Biochemist: The target is the cytotoxic translational repressor of a toxin-antitoxin stability system from Bacteroidota.

Target sequence: MSFEVVITPVFKKLFKKLTKKYPSLKNELEVLIEKLSEEPDFGIPLGQNLYKIRISISSKNRGKSGGARVISFMLRREEEVYLVYIYDKSELDNLTKDEINSIIIELGLK

Starting binder: SEKELIKKLEEAMEKNLPEEAAIILKKLFADFGEDSFELLKIFIEIIKENPEIRKKYKEALKQ

Modelled complex:
Amino acid sequence: MSFEVVITPVFKKLFKKLTKKYPSLKNELEVLIEKLSEEPDFGIPLGQNLYKIRISISSKNRGKSGGARVISFMLRREEEVYLVYIYDKSELDNLTKDEINSIIIELGLK
Amino acid sequence: SEKELIKKLEEAMEKNLPEEAAIILKKLFADFGEDSFELLKIFIEIIKENPEIRKKYKEALKQ
Repeated sequence: MSFEVVITPVFKKLFKKLTKKYPSLKNELEVLIEKLSEEPDFGIPLGQNLYKIRISISSKNRGKSGGARVISFMLRREEEVYLVYIYDKSELDNLTKDEINSIIIELGLK
Repeated sequence: SEKELIKKLEEAMEKNLPEEAAIILKKLFADFGEDSFELLKIFIEIIKENPEIRKKYKEALKQ
């Protein structure tokens, strides 16, 4: 039985902004949605049923690509996965990785 | 304002009005969630702990 993938309004807004810059993200999201419906805990666990998922953006050499990151919230008993946030890792020039991790911790995760 | 919507959300939840709460939650998260991880945390907690609000929230997204 597959999980329902729920696209939240914030994710949709951020995703629309990113796809204007990187149109290939539309296909990558479609692949991710199908993946999550079958493997709802895909990604790096952040605790509290949150996961960080990498998505390729680059049309360049894939071995060196940065990418986007998706934050998912999974409810295993309810068989649901919520896509709650997306960001372009390469556009965080004004934020350190420690600052990004602090934001994730502020979300109530470890 | 964000504060006004949060107050209305709390009132709807106290009155056990899950459809109203879900509509407010949808608007609050959509309008202010991009810039507020505190709101993302609030959203996650409400959806996690309130099955009736979660059901109505999903219905509200289909409109």

Structural biologist: All structures and outcomes here are computed by a structural model, so they are plausible but unverified by measurement.

Biochemist: The first trial swaps binder residues I47L+R54Y. What do the originals touch?

Structural biologist: I47, in helix 3, rests on target Y82. R54, in helix 4, lies against target L75, E78 and Y82 and forms salt bridges with E78 and E80. The pair is predicted to be damaging, and the starting design remains the parent. No reliable pose emerges, but losing a positive charge beside glutamates is a plausible cause.

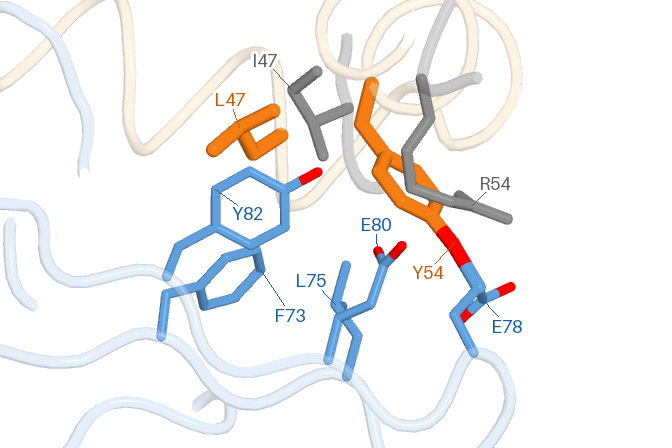
I47L and R54Y near target F73, E78, E80 and Y82, with old side chains gray, new ones orange and target residues blue. The close-ups each come from a single predicted structure, whose polar contacts are dashed; only those that persist from model to model count as bonds in the text.

Biochemist: What about F37L+R54H?

Structural biologist: Besides replacing that arginine, this alters F37 in helix 3, which contacts target Y85, I103 and L107. Predicted binding is reduced, again without a dependable pose. Leucine offers less surface than phenylalanine, and histidine is short and mostly neutral, so either could be responsible.

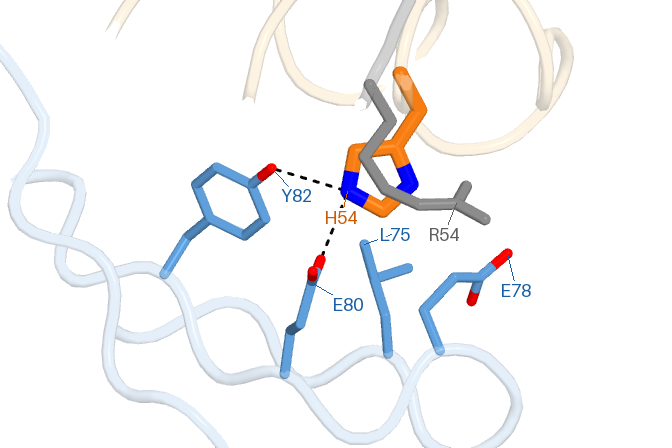
R54H near target L75, E78, E80 and Y82.

Biochemist: And E38R+Y57F?

Structural biologist: Binder E38 has no lasting target contact, while Y57 in helix 4 grazes target T8 and P9. This is predicted to be advantageous and becomes the parent. F57 settles against target P9, binder L40 picks up target Y85, and R38 finds no stable partner. Shedding the hydroxyl may suit the nonpolar proline, though the swaps cannot be separated.

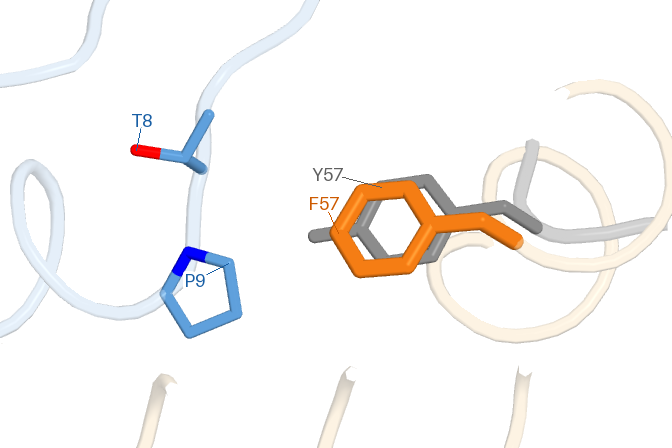
Y57F beside target T8 and P9.

Biochemist: How does F29L+L40I fare?

Structural biologist: In the parent, F29 in helix 2 covers target T8, P9 and V10, and L40 in helix 3 meets target Y85. Predicted binding is greatly improved, so both swaps carry forward. L29 keeps only P9, while I40 reaches target V10, V84 and Y85. Binder F43 gains target Y82 and binder I47 gains target F73, although binder A30 leaves P9. Together, the smaller leucine and beta-branched isoleucine may seat helix 3 better against the target's strands.

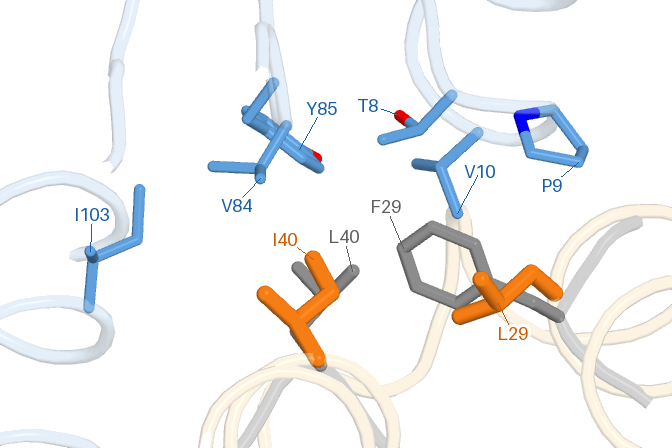
F29L and L40I among target T8, P9, V10, V84 and Y85.

Biochemist: What happens with A30E+I46T?

Structural biologist: Binder A30 has a backbone hydrogen bond with target K13, and I46 makes no sustained contact. The swaps are predicted to be tolerated, and the parent stays. E30 keeps that bond, which needs no particular side chain, and touches target P9. Binder F43 gains target V84, while binder E34 loses its backbone hydrogen bond to target Y85.

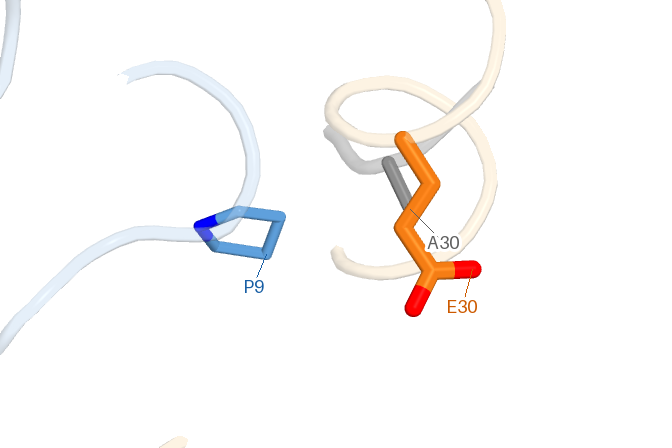
A30E beside target P9.

Biochemist: Next is I53V+A60V.

Structural biologist: Both are in helix 4, without regular target contact. Predicted binding is essentially unchanged. Neither valine engages the target, which probably explains it, although binder F37 loses a contact with target E106.

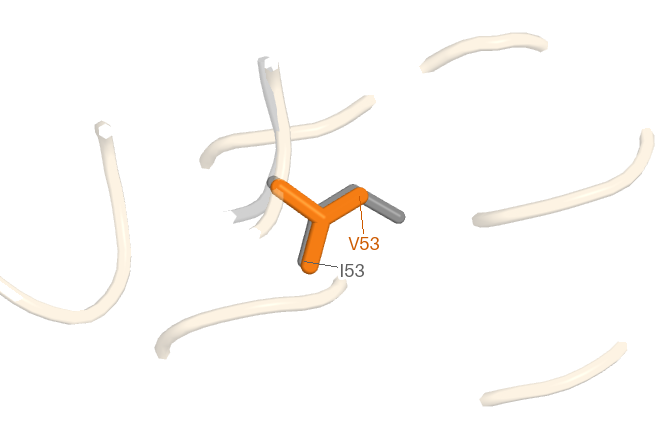
I53V, with no target residue close enough to draw.

Biochemist: And L17K+K56A?

Structural biologist: Binder L17, in a loop, and K56, in helix 4, both lie off the interface. This is predicted to be tolerated, with no gain to keep. The replacements also stay clear, so moving the charge seems to matter little.

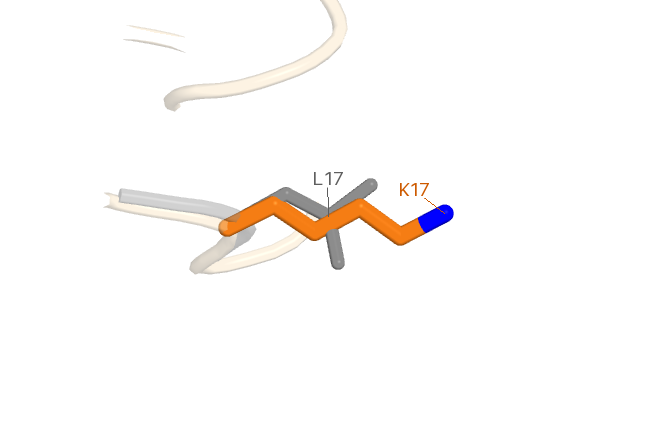
L17K, with no target residue within drawing range.

Biochemist: What about L17K+N50Q?

Structural biologist: Like L17, binder N50 is a loop residue with no persistent target contact. Predicted binding is sharply reduced. Q50 hydrogen-bonds to target T8 and presses on T8 and V10, but the pose shifts, separating binder F37, I40 and I47 from target E106, V84 and F73, respectively. Since L17K was tolerated in the previous pair, N50Q is the likelier cause, perhaps by disturbing the turn between helices.

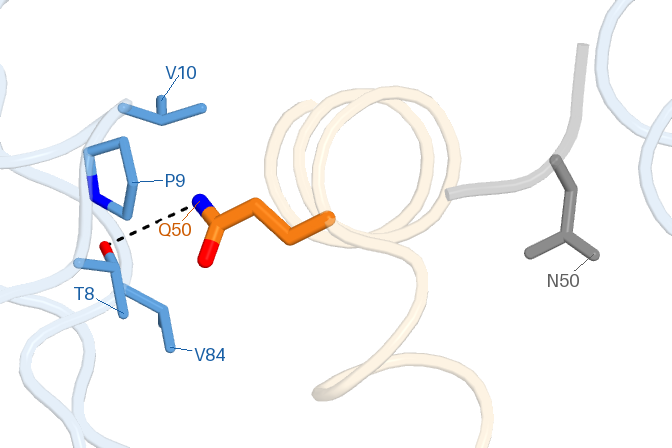
N50Q near target T8, P9, V10 and V84, with the old binder laid onto the new pose.

Biochemist: How about E2M+K8A?

Structural biologist: Both belong to binder helix 1 and have no steady hold on the target. The pair is predicted to be damaging. The new residues remain apart from it too. Binder F43 gains target V84, while binder E34 loses its bond to target Y85 and binder I47 leaves target F73. The contacts do not explain how these distant swaps act.

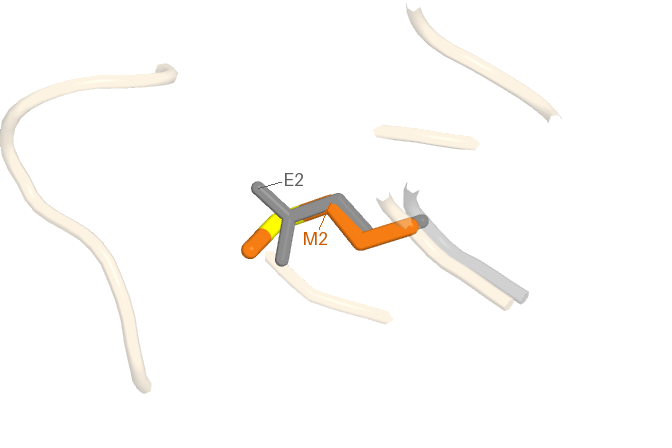
E2M, with no target residue near enough to show.

Biochemist: And combining A30E+I53V?

Structural biologist: Binder A30 makes its backbone bond to target K13, and I53 has no partner. Predicted binding is about unchanged, so the parent stands. E30 touches target P9 but loses the K13 bond, V53 stays free, and binder E34's bond to target Y85 disappears. Those backbone bonds appear dispensable here.

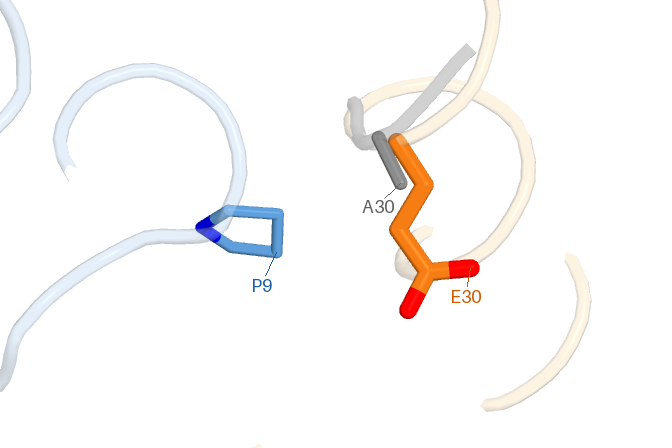
A30E next to target P9.

Biochemist: What does L29K+I44L do?

Structural biologist: Binder L29 sits on target P9, and I44, in helix 3, on target F73. This is predicted to be severely damaging, leaving no trustworthy pose. Lysine may put a charge where the proline favors a hydrophobic partner, and leucine may fit F73 poorly.

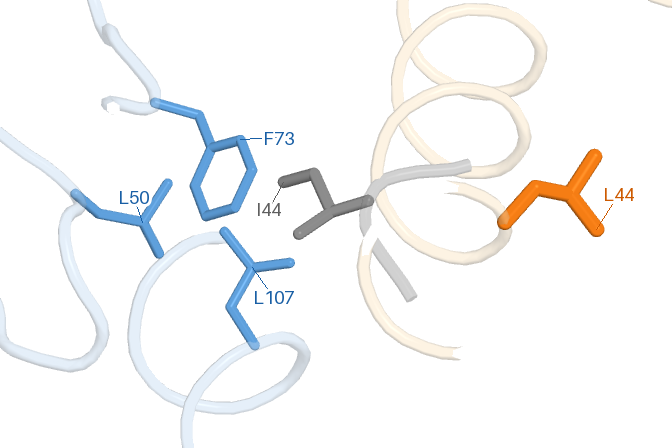
I44L near target L50, F73 and L107, with the variant laid onto the parent's pose.

Biochemist: And F37K+I44L?

Structural biologist: Binder F37 spans target Y85, S102, I103 and E106, while I44 meets target F73. Predicted binding is greatly reduced. The pose moves, and neither replacement holds a contact. Binder A30 and E34 lose contacts with target K13, and binder I40 leaves target V84. Lysine probably cannot replace the ring's broad packing, though I44L may contribute.

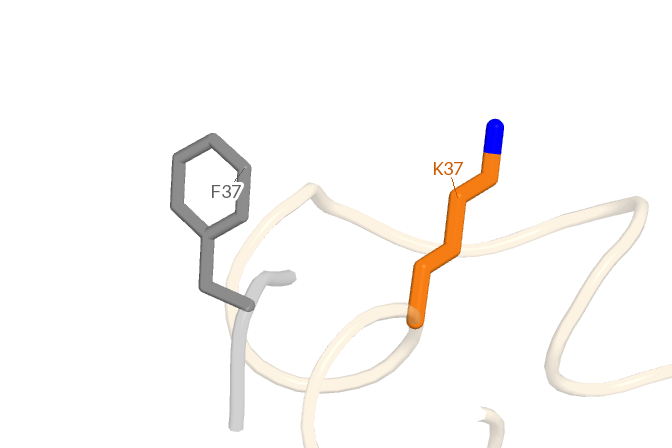
F37K, with the old binder laid onto the new pose and no target residue close enough to draw.

Biochemist: What comes of A30F+G33F?

Structural biologist: Binder A30 bonds to target K13 through the backbone, and G33, in a loop, just brushes target V10. The swaps are predicted to be strongly damaging. F30 keeps the bond and leans on K13, F33 contacts target V10, K13, L14 and K17, and binder S36 gains V10. However, binder E34 loses its K13 salt bridge and its packing against K13 and L14. The rings seem to crowd out the glutamate, and the loop may also need glycine's flexibility.

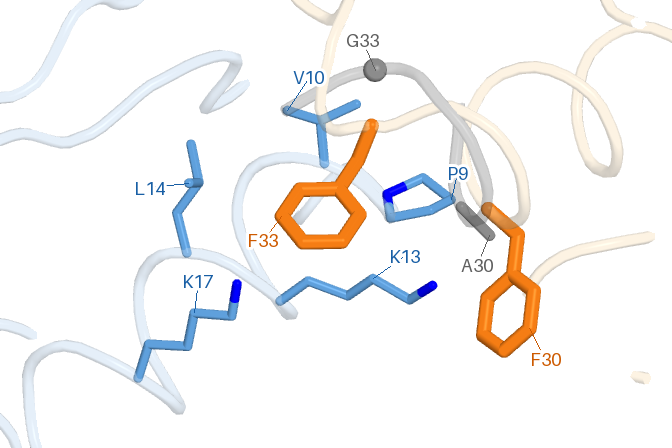
A30F and G33F near target P9, V10, K13, L14 and K17.

Biochemist: Then D31Y+E45Q?

Structural biologist: Binder D31 skims target K13, and E45 has no consistent contact. This is predicted to be tolerated, and the parent is retained. Y31 also only skims K13 and Q45 stays unengaged, suggesting neither charge matters much.

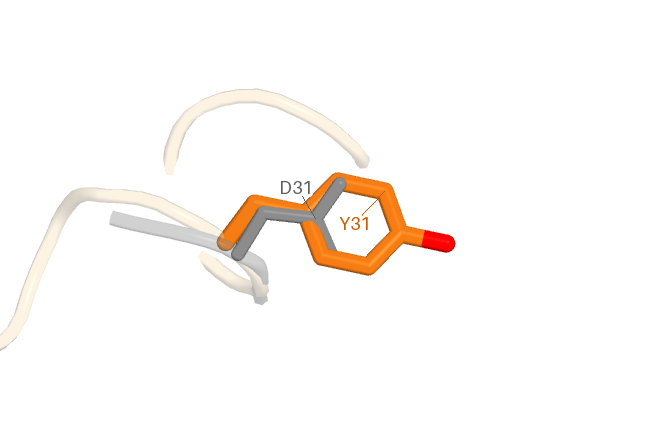
D31Y, with no target residue close enough to show.

Biochemist: What about R38E+I47F?

Structural biologist: In the parent, R38 grazes target E106, and I47 lies against target F73 and Y82. Predicted binding is heavily reduced. E38 still grazes E106, while F47 keeps only Y82. Binder F43 and I44 gain target V84 and L50, respectively, but binder E34 stops packing against target K13. The ring may be too bulky, and restoring glutamate near E106 may add repulsion.

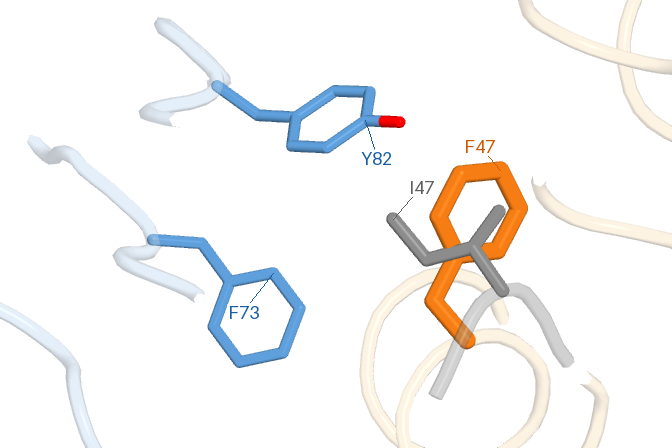
I47F beside target F73 and Y82.

Biochemist: How does F37S+F57Y compare?

Structural biologist: Binder F37 covers target Y85, S102, I103 and E106, and F57 now only brushes target P9. The pair is predicted to be very damaging, with no credible pose. The starting design docked with Y57, so I suspect serine more, as it is small and polar and would leave that patch uncovered.

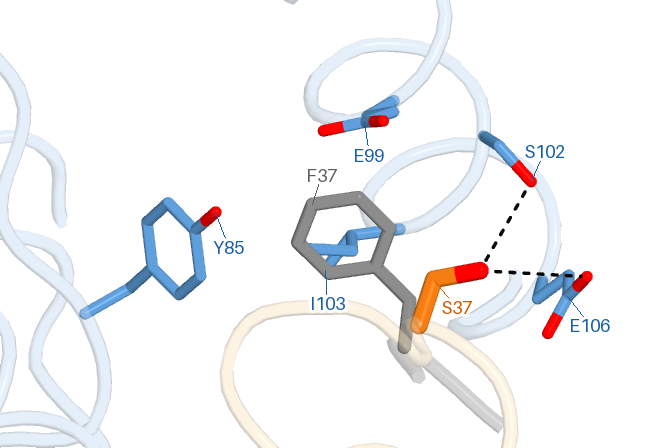
F37S near target Y85, S102, I103 and E106.

Biochemist: And F43M+R54K?

Structural biologist: Binder F43 contacts target T8 and Y82. R54 lies against target E78 and Y82 and bridges to E78 and E80. Predicted binding is reduced. M43 keeps T8 but trades Y82 for target V84, K54 holds only E80, and binder E34 loses its bond to target Y85. Both replacements give up Y82, and lysine apparently cannot span the glutamates as arginine does.

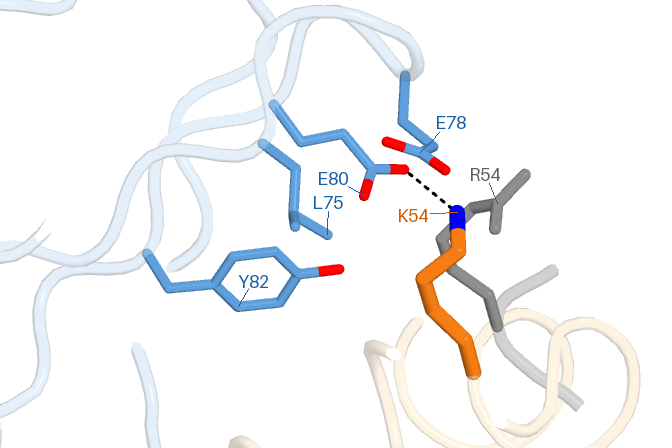
R54K near target L75, E78, E80 and Y82.

Biochemist: Which design is best overall?

Structural biologist: The one carrying F29L+E38R+L40I+Y57F, with a confidently modelled interface and predicted binding greatly improved over the start.

Final binder: SEKELIKKLEEAMEKNLPEEAAIILKKLLADFGEDSFRLIKIFIEIIKENPEIRKKFKEALKQ

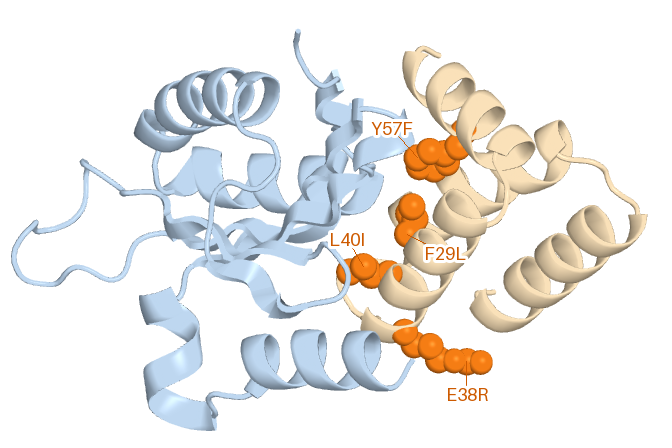
The final complex, with the target pale blue, the binder pale orange and side chains that differ from the start as orange spheres.

Biochemist: So what does this target want from a binder?

Structural biologist: The predictions favor a hydrophobic face on helix 3: aromatic F37 against target Y85 and I103, aromatic F43 against target T8 and Y82, branched I40 against target V10, V84 and Y85, and I44 and I47 against target F73, which binder K48 also touches. Binder L29 and L61 provide nonpolar cover for target P9.

Around that core, they favor complementary charges: binder E34 for target K13 and K17, binder R54 for target E78 and E80, and binder K58 for target E4 and E80.

They disfavor replacing binder F37 or R54, crowding E34 with rings, adding charge at 29 or bulk at 47, and lengthening N50, though these lessons all come from paired swaps. New contacts count for little in these predictions when they displace the established ones.